A nanobody against a lasso peptide biosynthesis B2 protein

The starting design is a nanobody that lays its CDR3 loop along a strand of its target, the lasso peptide biosynthesis B2 protein from Sphingobium. All structures and binding effects described here are computed rather than measured, and they may be mistaken.

Starting design: QVQLQESGGGLVQAGGSLRLSCAASGSFDRIKLIDWDRQAPGKQRELVATIFKSGLPAYADSVKGRFTISRDNAKNTVYLQMNSLKPEDTAVYYCNAWVFRGNVLMPHYWGQGTQVTVSS

Target: MSMQLRPGLVHAICQDDIILLDLEQDRYFAVPRVLHGSFLRVVAAGEQNAADLAALADLLGPAGLQPGSPQADSRTDRPQAVEGKLPCQQQSAGGALFARALLLRAYAIAWLRIAPLDRVIGRLEARKRNLKKSRTDQVKAGLVAQAFARTGPFFPTDDRCLSISTALMMAMLDRDIPATLVIGVRTAPFSAHCWVQLDGLLVNDDLETARSFSPILAV

Structure prediction before any mutation:
Amino acid sequence: MSMQLRPGLVHAICQDDIILLDLEQDRYFAVPRVLHGSFLRVVAAGEQNAADLAALADLLGPAGLQPGSPQADSRTDRPQAVEGKLPCQQQSAGGALFARALLLRAYAIAWLRIAPLDRVIGRLEARKRNLKKSRTDQVKAGLVAQAFARTGPFFPTDDRCLSISTALMMAMLDRDIPATLVIGVRTAPFSAHCWVQLDGLLVNDDLETARSFSPILAV
Amino acid sequence: QVQLQESGGGLVQAGGSLRLSCAASGSFDRIKLIDWDRQAPGKQRELVATIFKSGLPAYADSVKGRFTISRDNAKNTVYLQMNSLKPEDTAVYYCNAWVFRGNVLMPHYWGQGTQVTVSS
Repeated sequence: MSMQLRPGLVHAICQDDIILLDLEQDRYFAVPRVLHGSFLRVVAAGEQNAADLAALADLLGPAGLQPGSPQADSRTDRPQAVEGKLPCQQQSAGGALFARALLLRAYAIAWLRIAPLDRVIGRLEARKRNLKKSRTDQVKAGLVAQAFARTGPFFPTDDRCLSISTALMMAMLDRDIPATLVIGVRTAPFSAHCWVQLDGLLVNDDLETARSFSPILAV
Repeated sequence: QVQLQESGGGLVQAGGSLRLSCAASGSFDRIKLIDWDRQAPGKQRELVATIFKSGLPAYADSVKGRFTISRDNAKNTVYLQMNSLKPEDTAVYYCNAWVFRGNVLMPHYWGQGTQVTVSS
């Protein structure tokens, strides 16, 4: 029987570092180097032995590893590589879409303060899974992105890429656009970043910045 | 905030023993684990030993059976007992402490190091 990370734990390999994100506790932690071998054997290679499992239990907690199904975990699927930016729209986004973007940004800030990240991510996953008429529409996506770009002066104390990206993801899903919200990490020094992409096109953020991160979660 | 001070280094003959200490001040209870690393001149820093808050130790293969890591919670100190020392063990030894800073657990605090020299 192979063991795997519980659904609320996701990981990325960043050069020489292994980084975990605990979505239930909204915490990042590096795997100590002494445990890299055990982690890779169990989590990446699917090997099982009692010594490796015992060593990982101190890091992950008693419920951190669970018996796996052979099904892939969609949270750890790699998103399409970002290779460009969403084309600029010549049309101006309407005032209603701009007002919606303001409301969604405020909502996302509040939601992320009061709810566990796992619940926020789970809601976005469920909404995306339940899109009835999803289709890639670069024009609609471009108008949403334009509306969100105008909201910055109204949130001068909110630099959080997660709240902006969550709001943007909600706006995309409201319009039946199957965008992907990505959380990425890098090390030396550690940082985390969050963006939205449509296939391989970056909806928000700087292309060079987004490409410098290793995805740890994709919705 | 955690501050770490290594001590116990020095010059010793091959086959001898030394005990290194890593004294922590500040928030010792917040430390999840402490590593001992070493760096010899011209070489990359390498892991030597780890002790978790639970007391569980782990060792690099090169020191297994010769080194013992332990902790004394009453003194807020971690020890590295080094026996059967070899000239290859010559290095600056560093301790580092893993704590959460914000929501990130990583080795945020490092000592200044203590020199161990093993003569043949």

Residues are numbered sequentially along each chain, not by an antibody scheme. In CDR3, the backbones of Asn103 and Leu105 pair with the target strand at Tyr28 and Ala30, while Trp98, Phe100, Val104 and Met106 pack around them. The target then turns at Pro32 into a helix bearing Arg33, Val34 and Leu35. This stretch meets the binder's Leu33 in CDR1, Leu47 in the framework, and Thr50, Phe52 and Ala58 in CDR2. Each variant is made from, and compared with, the best design so far, called the incumbent.

The first edit, p.Phe100Tyr in CDR3, is predicted to be beneficial, and this variant becomes the incumbent. Both rings lie against target Arg27, so the contacts do not explain the gain. Tyrosine keeps the flat face that suits an arginine and adds a hydroxyl, which may be more comfortable in these polar surroundings.

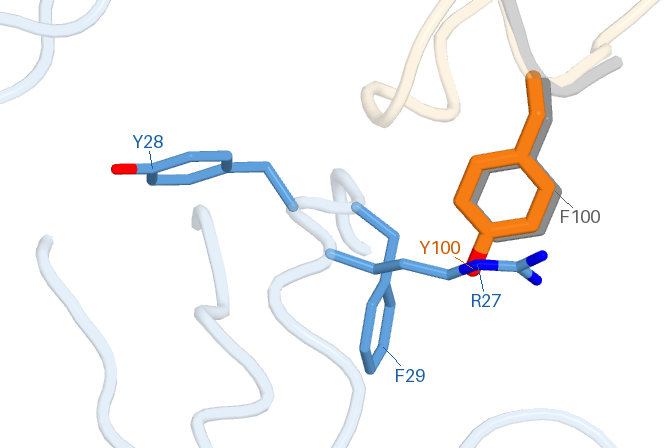
The site of p.Phe100Tyr, with the old side chain in gray, the new one in orange, and target Arg27, Tyr28 and Phe29 in blue. In every panel, a dashed line is a polar contact in that particular model; the text follows the consensus of the predictions, so the two can differ.

With p.Ser54Asp in CDR2, predicted affinity falls, so serine stays. In the incumbent, its hydroxyl forms a hydrogen bond with target Asp58. The aspartate finds no lasting partner, and binder Phe52 also loses its contact with target Leu35. A likely reason is that a hydrogen-bond donor has given way to a negative charge facing another negative charge.

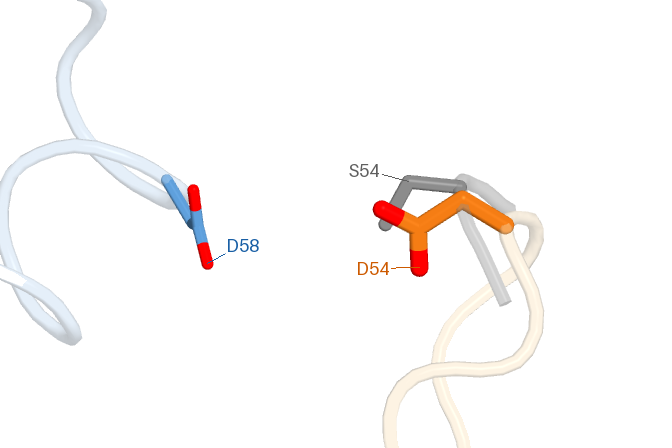
The edit p.Ser54Asp beside target Asp58.

The variant p.Trp98Tyr, in CDR3, is predicted to bind far worse and is set aside. Tryptophan spans target Ala30, Val31 and Pro32, whereas tyrosine reaches only the proline. The smaller ring, though still aromatic, appears unable to cover this nonpolar stretch.

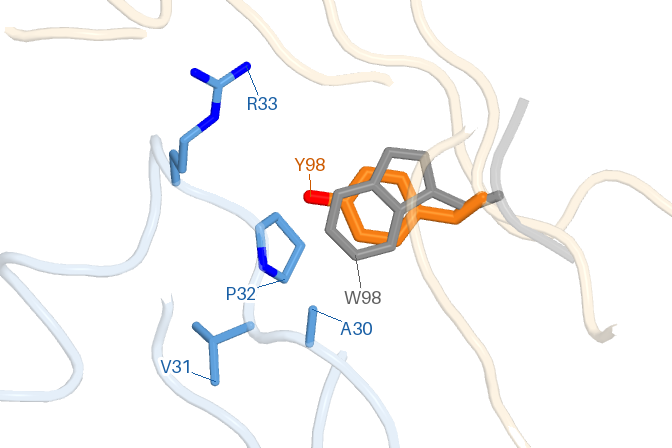
The edit p.Trp98Tyr with target Ala30, Val31, Pro32 and Arg33.

Further along CDR3, p.Leu105Ile is predicted to be strongly deleterious, and the incumbent stands. Leucine rests against target Phe29 while its backbone bonds to target Tyr28 and Ala30. With isoleucine, the binder cannot be placed reliably on the target. Moving the side-chain branch next to the backbone might crowd the paired strands, but there is no dependable structure in which to check this.

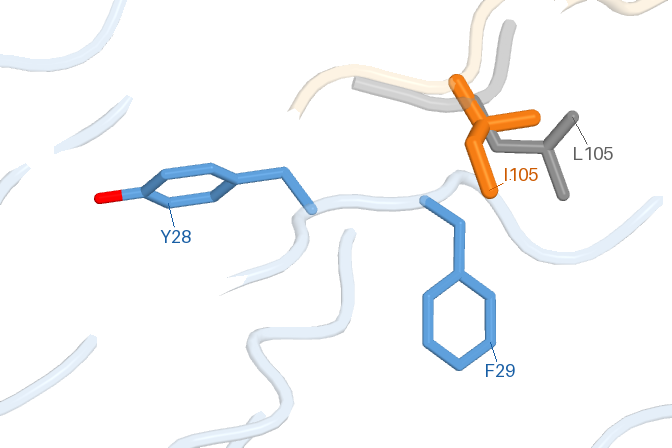
The edit p.Leu105Ile with target Tyr28 and Phe29.

In CDR2, p.Leu56Asn outperforms the incumbent in silico and is carried forward alongside Tyr100. Leucine only grazes target Asp58, whereas asparagine settles against it and forms a hydrogen bond. An amide can donate to a carboxylate as a hydrocarbon cannot, which plausibly accounts for the gain.

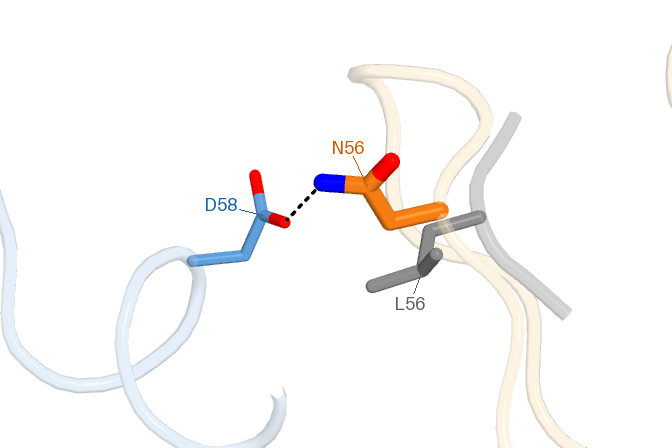
The edit p.Leu56Asn beside target Asp58.

The CDR3 variant p.Leu105Phe is predicted to bind worse, so leucine remains. Phenylalanine preserves the backbone hydrogen bonds to target Tyr28 and Ala30 and the packing against target Phe29, leaving the loss unexplained by contacts. Taken with the isoleucine result, it suggests that this position is sensitive to shape and that being hydrophobic is not enough.

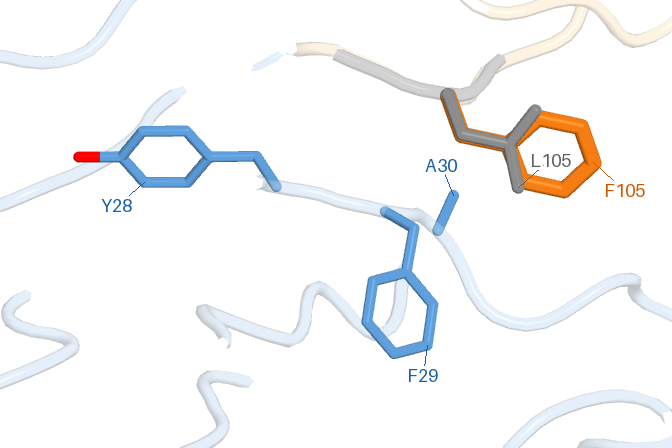
The edit p.Leu105Phe with target Tyr28, Phe29 and Ala30.

With p.Asn56Ile in CDR2, the modelled interface deteriorates, and asparagine is retained. Isoleucine still touches target Asp58 but cannot form a hydrogen bond with it. Binder Leu33, whose contact with target Pro32 comes and goes between models, regains it here without making up the difference. The polar bond seems to be what matters at position 56.

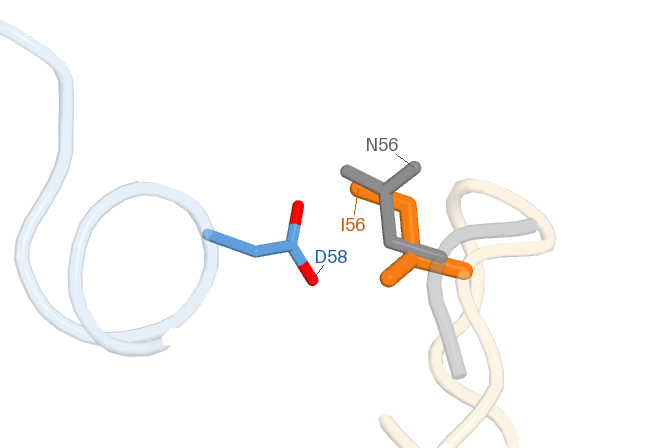
The edit p.Asn56Ile beside target Asp58.

Tried again with Asn56 now in place, p.Trp98Tyr underperforms by a wide margin in silico and is dropped. Tryptophan covers target Ala30 and Pro32 in this incumbent, and tyrosine keeps only the proline, which binder Leu33 also picks up. The added bond in CDR2 apparently does not make the larger ring in CDR3 dispensable.

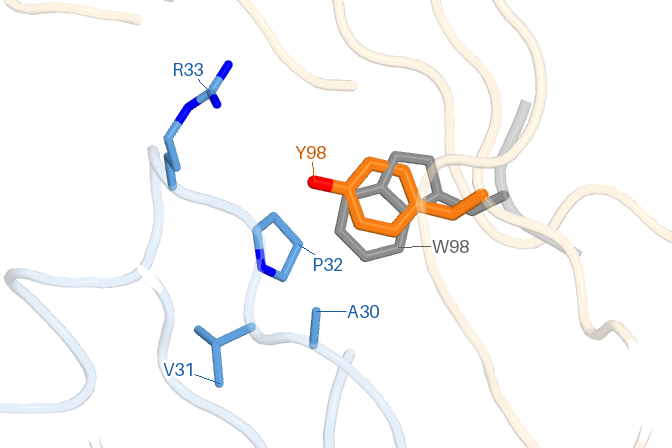
The edit p.Trp98Tyr with the target stretch from Ala30 to Arg33.

At binder position 58 in CDR2, p.Ala58Trp makes predicted affinity fall sharply, so alanine is kept. Both side chains contact target Val34, and the only addition is again binder Leu33 against target Pro32. The contacts give no clear cause, although so large a ring may fit poorly where a methyl group already reaches the helix.

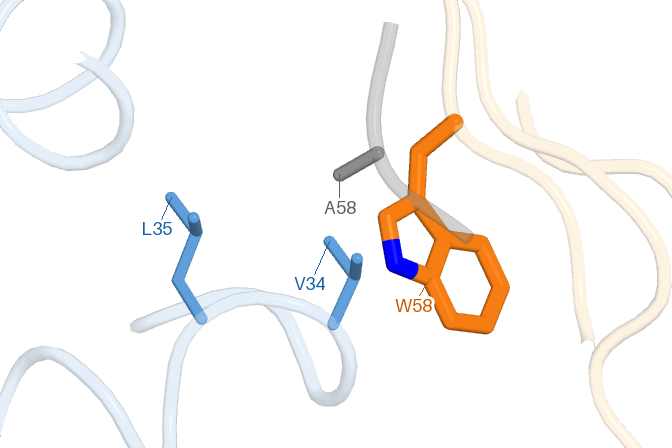
The edit p.Ala58Trp with target Val34 and Leu35.

Nearby, p.Asn56Ser is predicted to be neutral, which leaves the incumbent in place. Serine gives up asparagine's packing against target Asp58 but keeps a hydrogen bond to it. This complements the isoleucine variant, which has the packing without the bond, and strengthens the inference that the bond is the useful part.

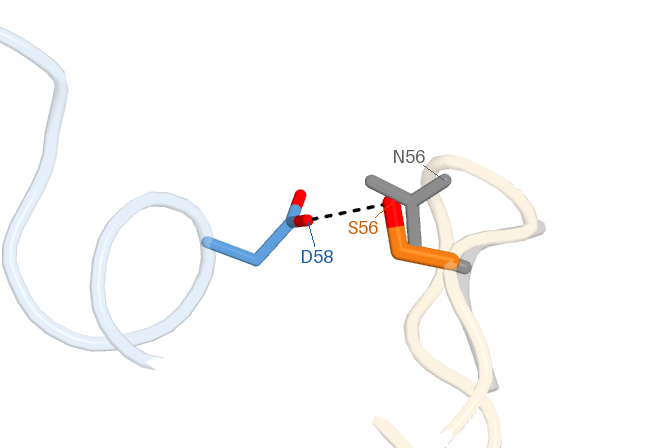
The edit p.Asn56Ser beside target Asp58.

Back in CDR3, p.Tyr100Glu is predicted to be deleterious, and tyrosine stays. Glutamate still lies against target Arg27 and even adds a salt bridge, so the contacts alone would suggest a gain. However, pairing charges means stripping some water from both, and the bridge may not repay that cost together with the loss of a broad aromatic face.

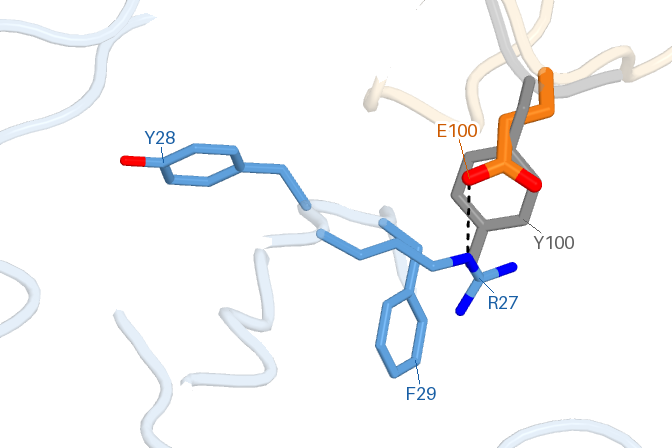
The edit p.Tyr100Glu with target Arg27, Tyr28 and Phe29.

The CDR2 variant p.Phe52Tyr is predicted to bind much worse and is discarded. In the incumbent, phenylalanine nestles among target Leu35, Asp58 and Leu59, but tyrosine retains only the aspartate. Its hydroxyl is probably unwelcome beside the leucines and shifts the ring away from them. The same substitution is favored at binder position 100, which shows how much depends on the surroundings.

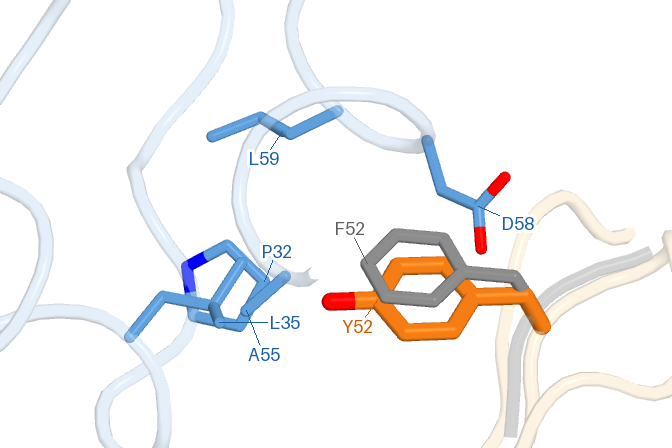
The edit p.Phe52Tyr with target Pro32, Leu35, Ala55, Asp58 and Leu59.

With p.Gly102Asp in CDR3, predicted affinity rises, and the edit joins Tyr100 and Asn56 in the incumbent. Neither glycine nor aspartate makes a persistent contact with the target. Elsewhere, binder Leu33 regains target Pro32, and binder Asn103 loses a hydrogen bond to the backbone of target Asp26. These shifts do not clearly explain the result, which could reflect a less flexible loop or the added charge.

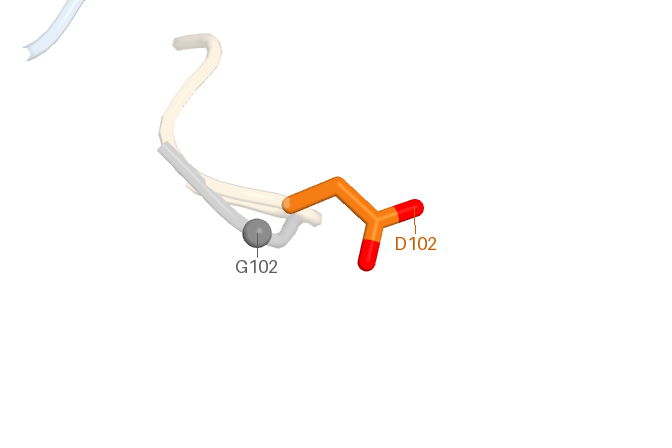
The edit p.Gly102Asp, with no target residue near enough to be drawn.

After p.Thr50Tyr in CDR2, the modelled interface deteriorates markedly, so threonine is retained. Threonine touches only target Val34. Tyrosine keeps that contact, reaches target Pro32 and bonds to the backbone of target Arg33, while binder Phe52 gains target Leu59. However, binder Ala58 loses target Val34, and binder Trp98 loses target Val31. The bulky ring may be making its own contacts at the expense of its neighbors' fit.

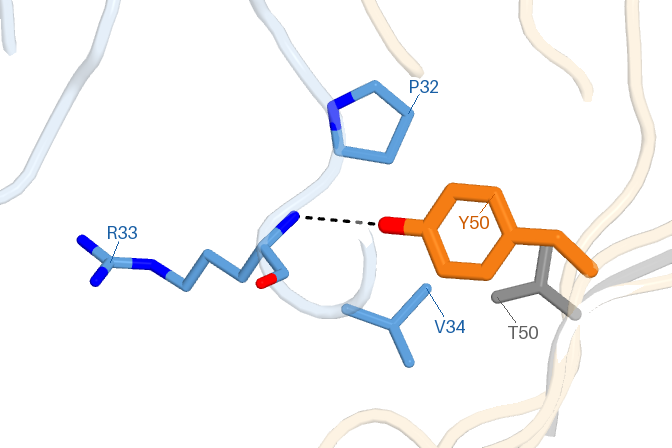
The edit p.Thr50Tyr with target Pro32, Arg33 and Val34.

In CDR3, p.Trp98Leu is predicted to be highly deleterious and is not adopted. Where tryptophan lies across target Ala30, Val31 and Pro32, the leucine variant yields no trustworthy bound arrangement. Since both a smaller aromatic and an aliphatic side chain fare badly, the breadth of the indole ring is probably what this surface needs.

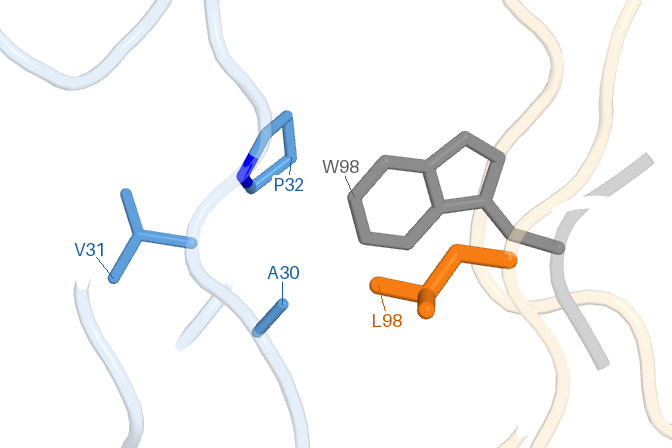
The edit p.Trp98Leu with target Ala30, Val31 and Pro32.

The variant p.Met106Ala, also in CDR3, underperforms severely in silico, and methionine stays. Its long, flexible side chain touches both Ala30 in the target strand and Phe190 in a target loop. With alanine, the position of the binder becomes uncertain. A methyl group is presumably too short to fill the nonpolar space between those residues.

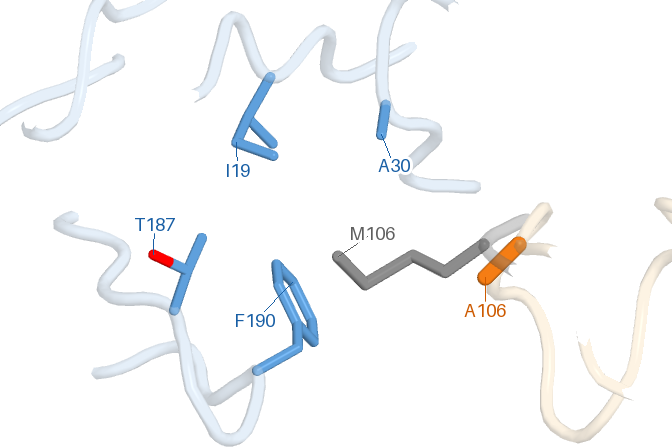
The edit p.Met106Ala with target Ile19, Ala30, Thr187 and Phe190.

With p.Asn56Arg in CDR2, predicted affinity is essentially unchanged, so the incumbent keeps asparagine. Arginine replaces the hydrogen bond to target Asp58 with a salt bridge and packs against both that residue and target Ala54. The cost of ordering and desolvating a long, charged side chain may cancel these additions, leaving it comparable to the smaller donors.

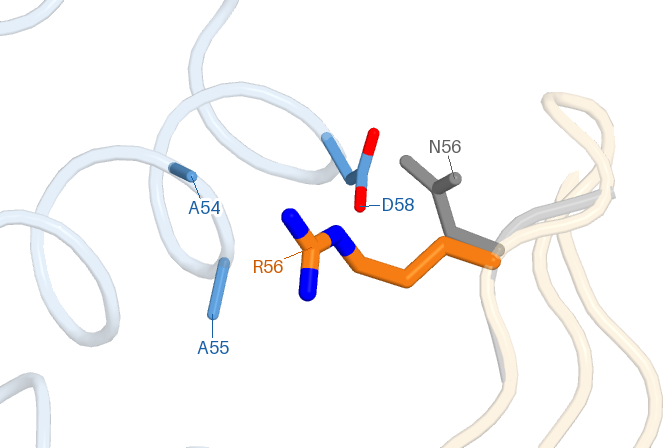
The edit p.Asn56Arg with target Ala54, Ala55 and Asp58.

The CDR3 variant p.Asn103Pro is predicted to bind far worse and is set aside. Asparagine leans on target Arg27 and pairs its backbone with that of target Tyr28. With proline, no convincing model of the complex emerges. Proline lacks a backbone amide hydrogen and restricts the chain's geometry, and either property could disrupt the strand pairing.

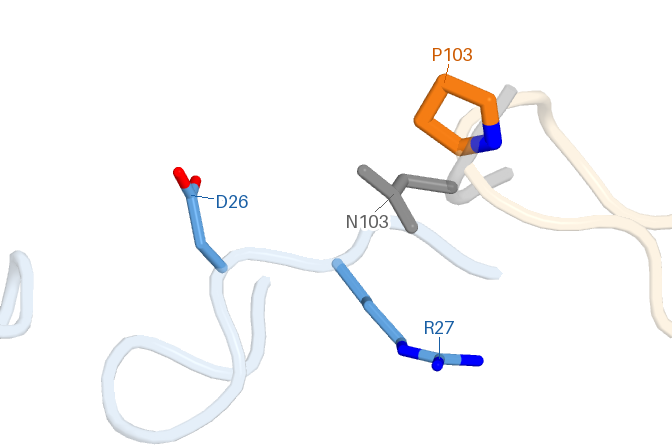
The edit p.Asn103Pro with target Asp26 and Arg27.

The best design overall is p.Leu56Asn + p.Phe100Tyr + p.Gly102Asp. It is predicted to bind far better than the starting design, and its interface is modelled with confidence.

Final design: QVQLQESGGGLVQAGGSLRLSCAASGSFDRIKLIDWDRQAPGKQRELVATIFKSGNPAYADSVKGRFTISRDNAKNTVYLQMNSLKPEDTAVYYCNAWVYRDNVLMPHYWGQGTQVTVSS

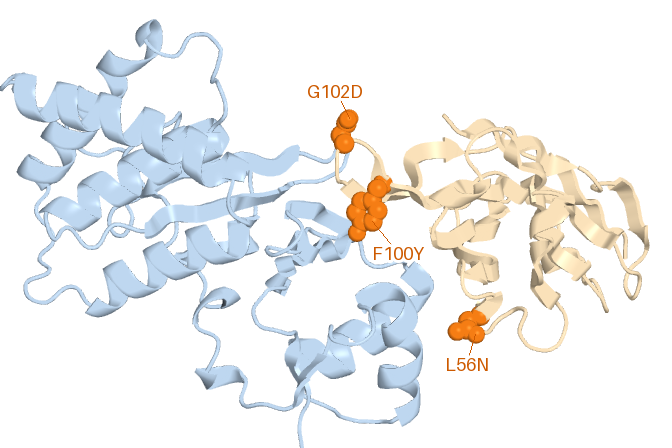
The whole final complex, with the target in pale blue, the binder in pale orange and the side chains that differ from the start as orange spheres.

Against this target, the predictions favor a binder whose CDR3 backbone pairs with the target strand at Tyr28 and Ala30, through binder positions 103 and 105. Around that pairing they favor specific nonpolar shapes: a broad Trp98 over target Ala30 to Pro32, Leu105 against target Phe29, and a long Met106 reaching target Phe190. Tyrosine is the best residue tried at binder position 100, opposite target Arg27, and aspartate is preferred to glycine at 102, although its role is unclear.

In CDR2, the predictions favor small side chains at 50 and 58 against target Val34, and phenylalanine at 52 beside target Leu35. Target Asp58 is best met by hydrogen-bond donors, with serine at binder position 54 and asparagine, serine or arginine about equally suitable at 56. They argue against an acid at 54 or 100, a purely nonpolar side chain at 56, bulky rings at 50 or 58, and a ring hydroxyl at 52. They likewise disfavor proline at 103, reshaping the leucine at 105, and shrinking the side chains at 98 or 106.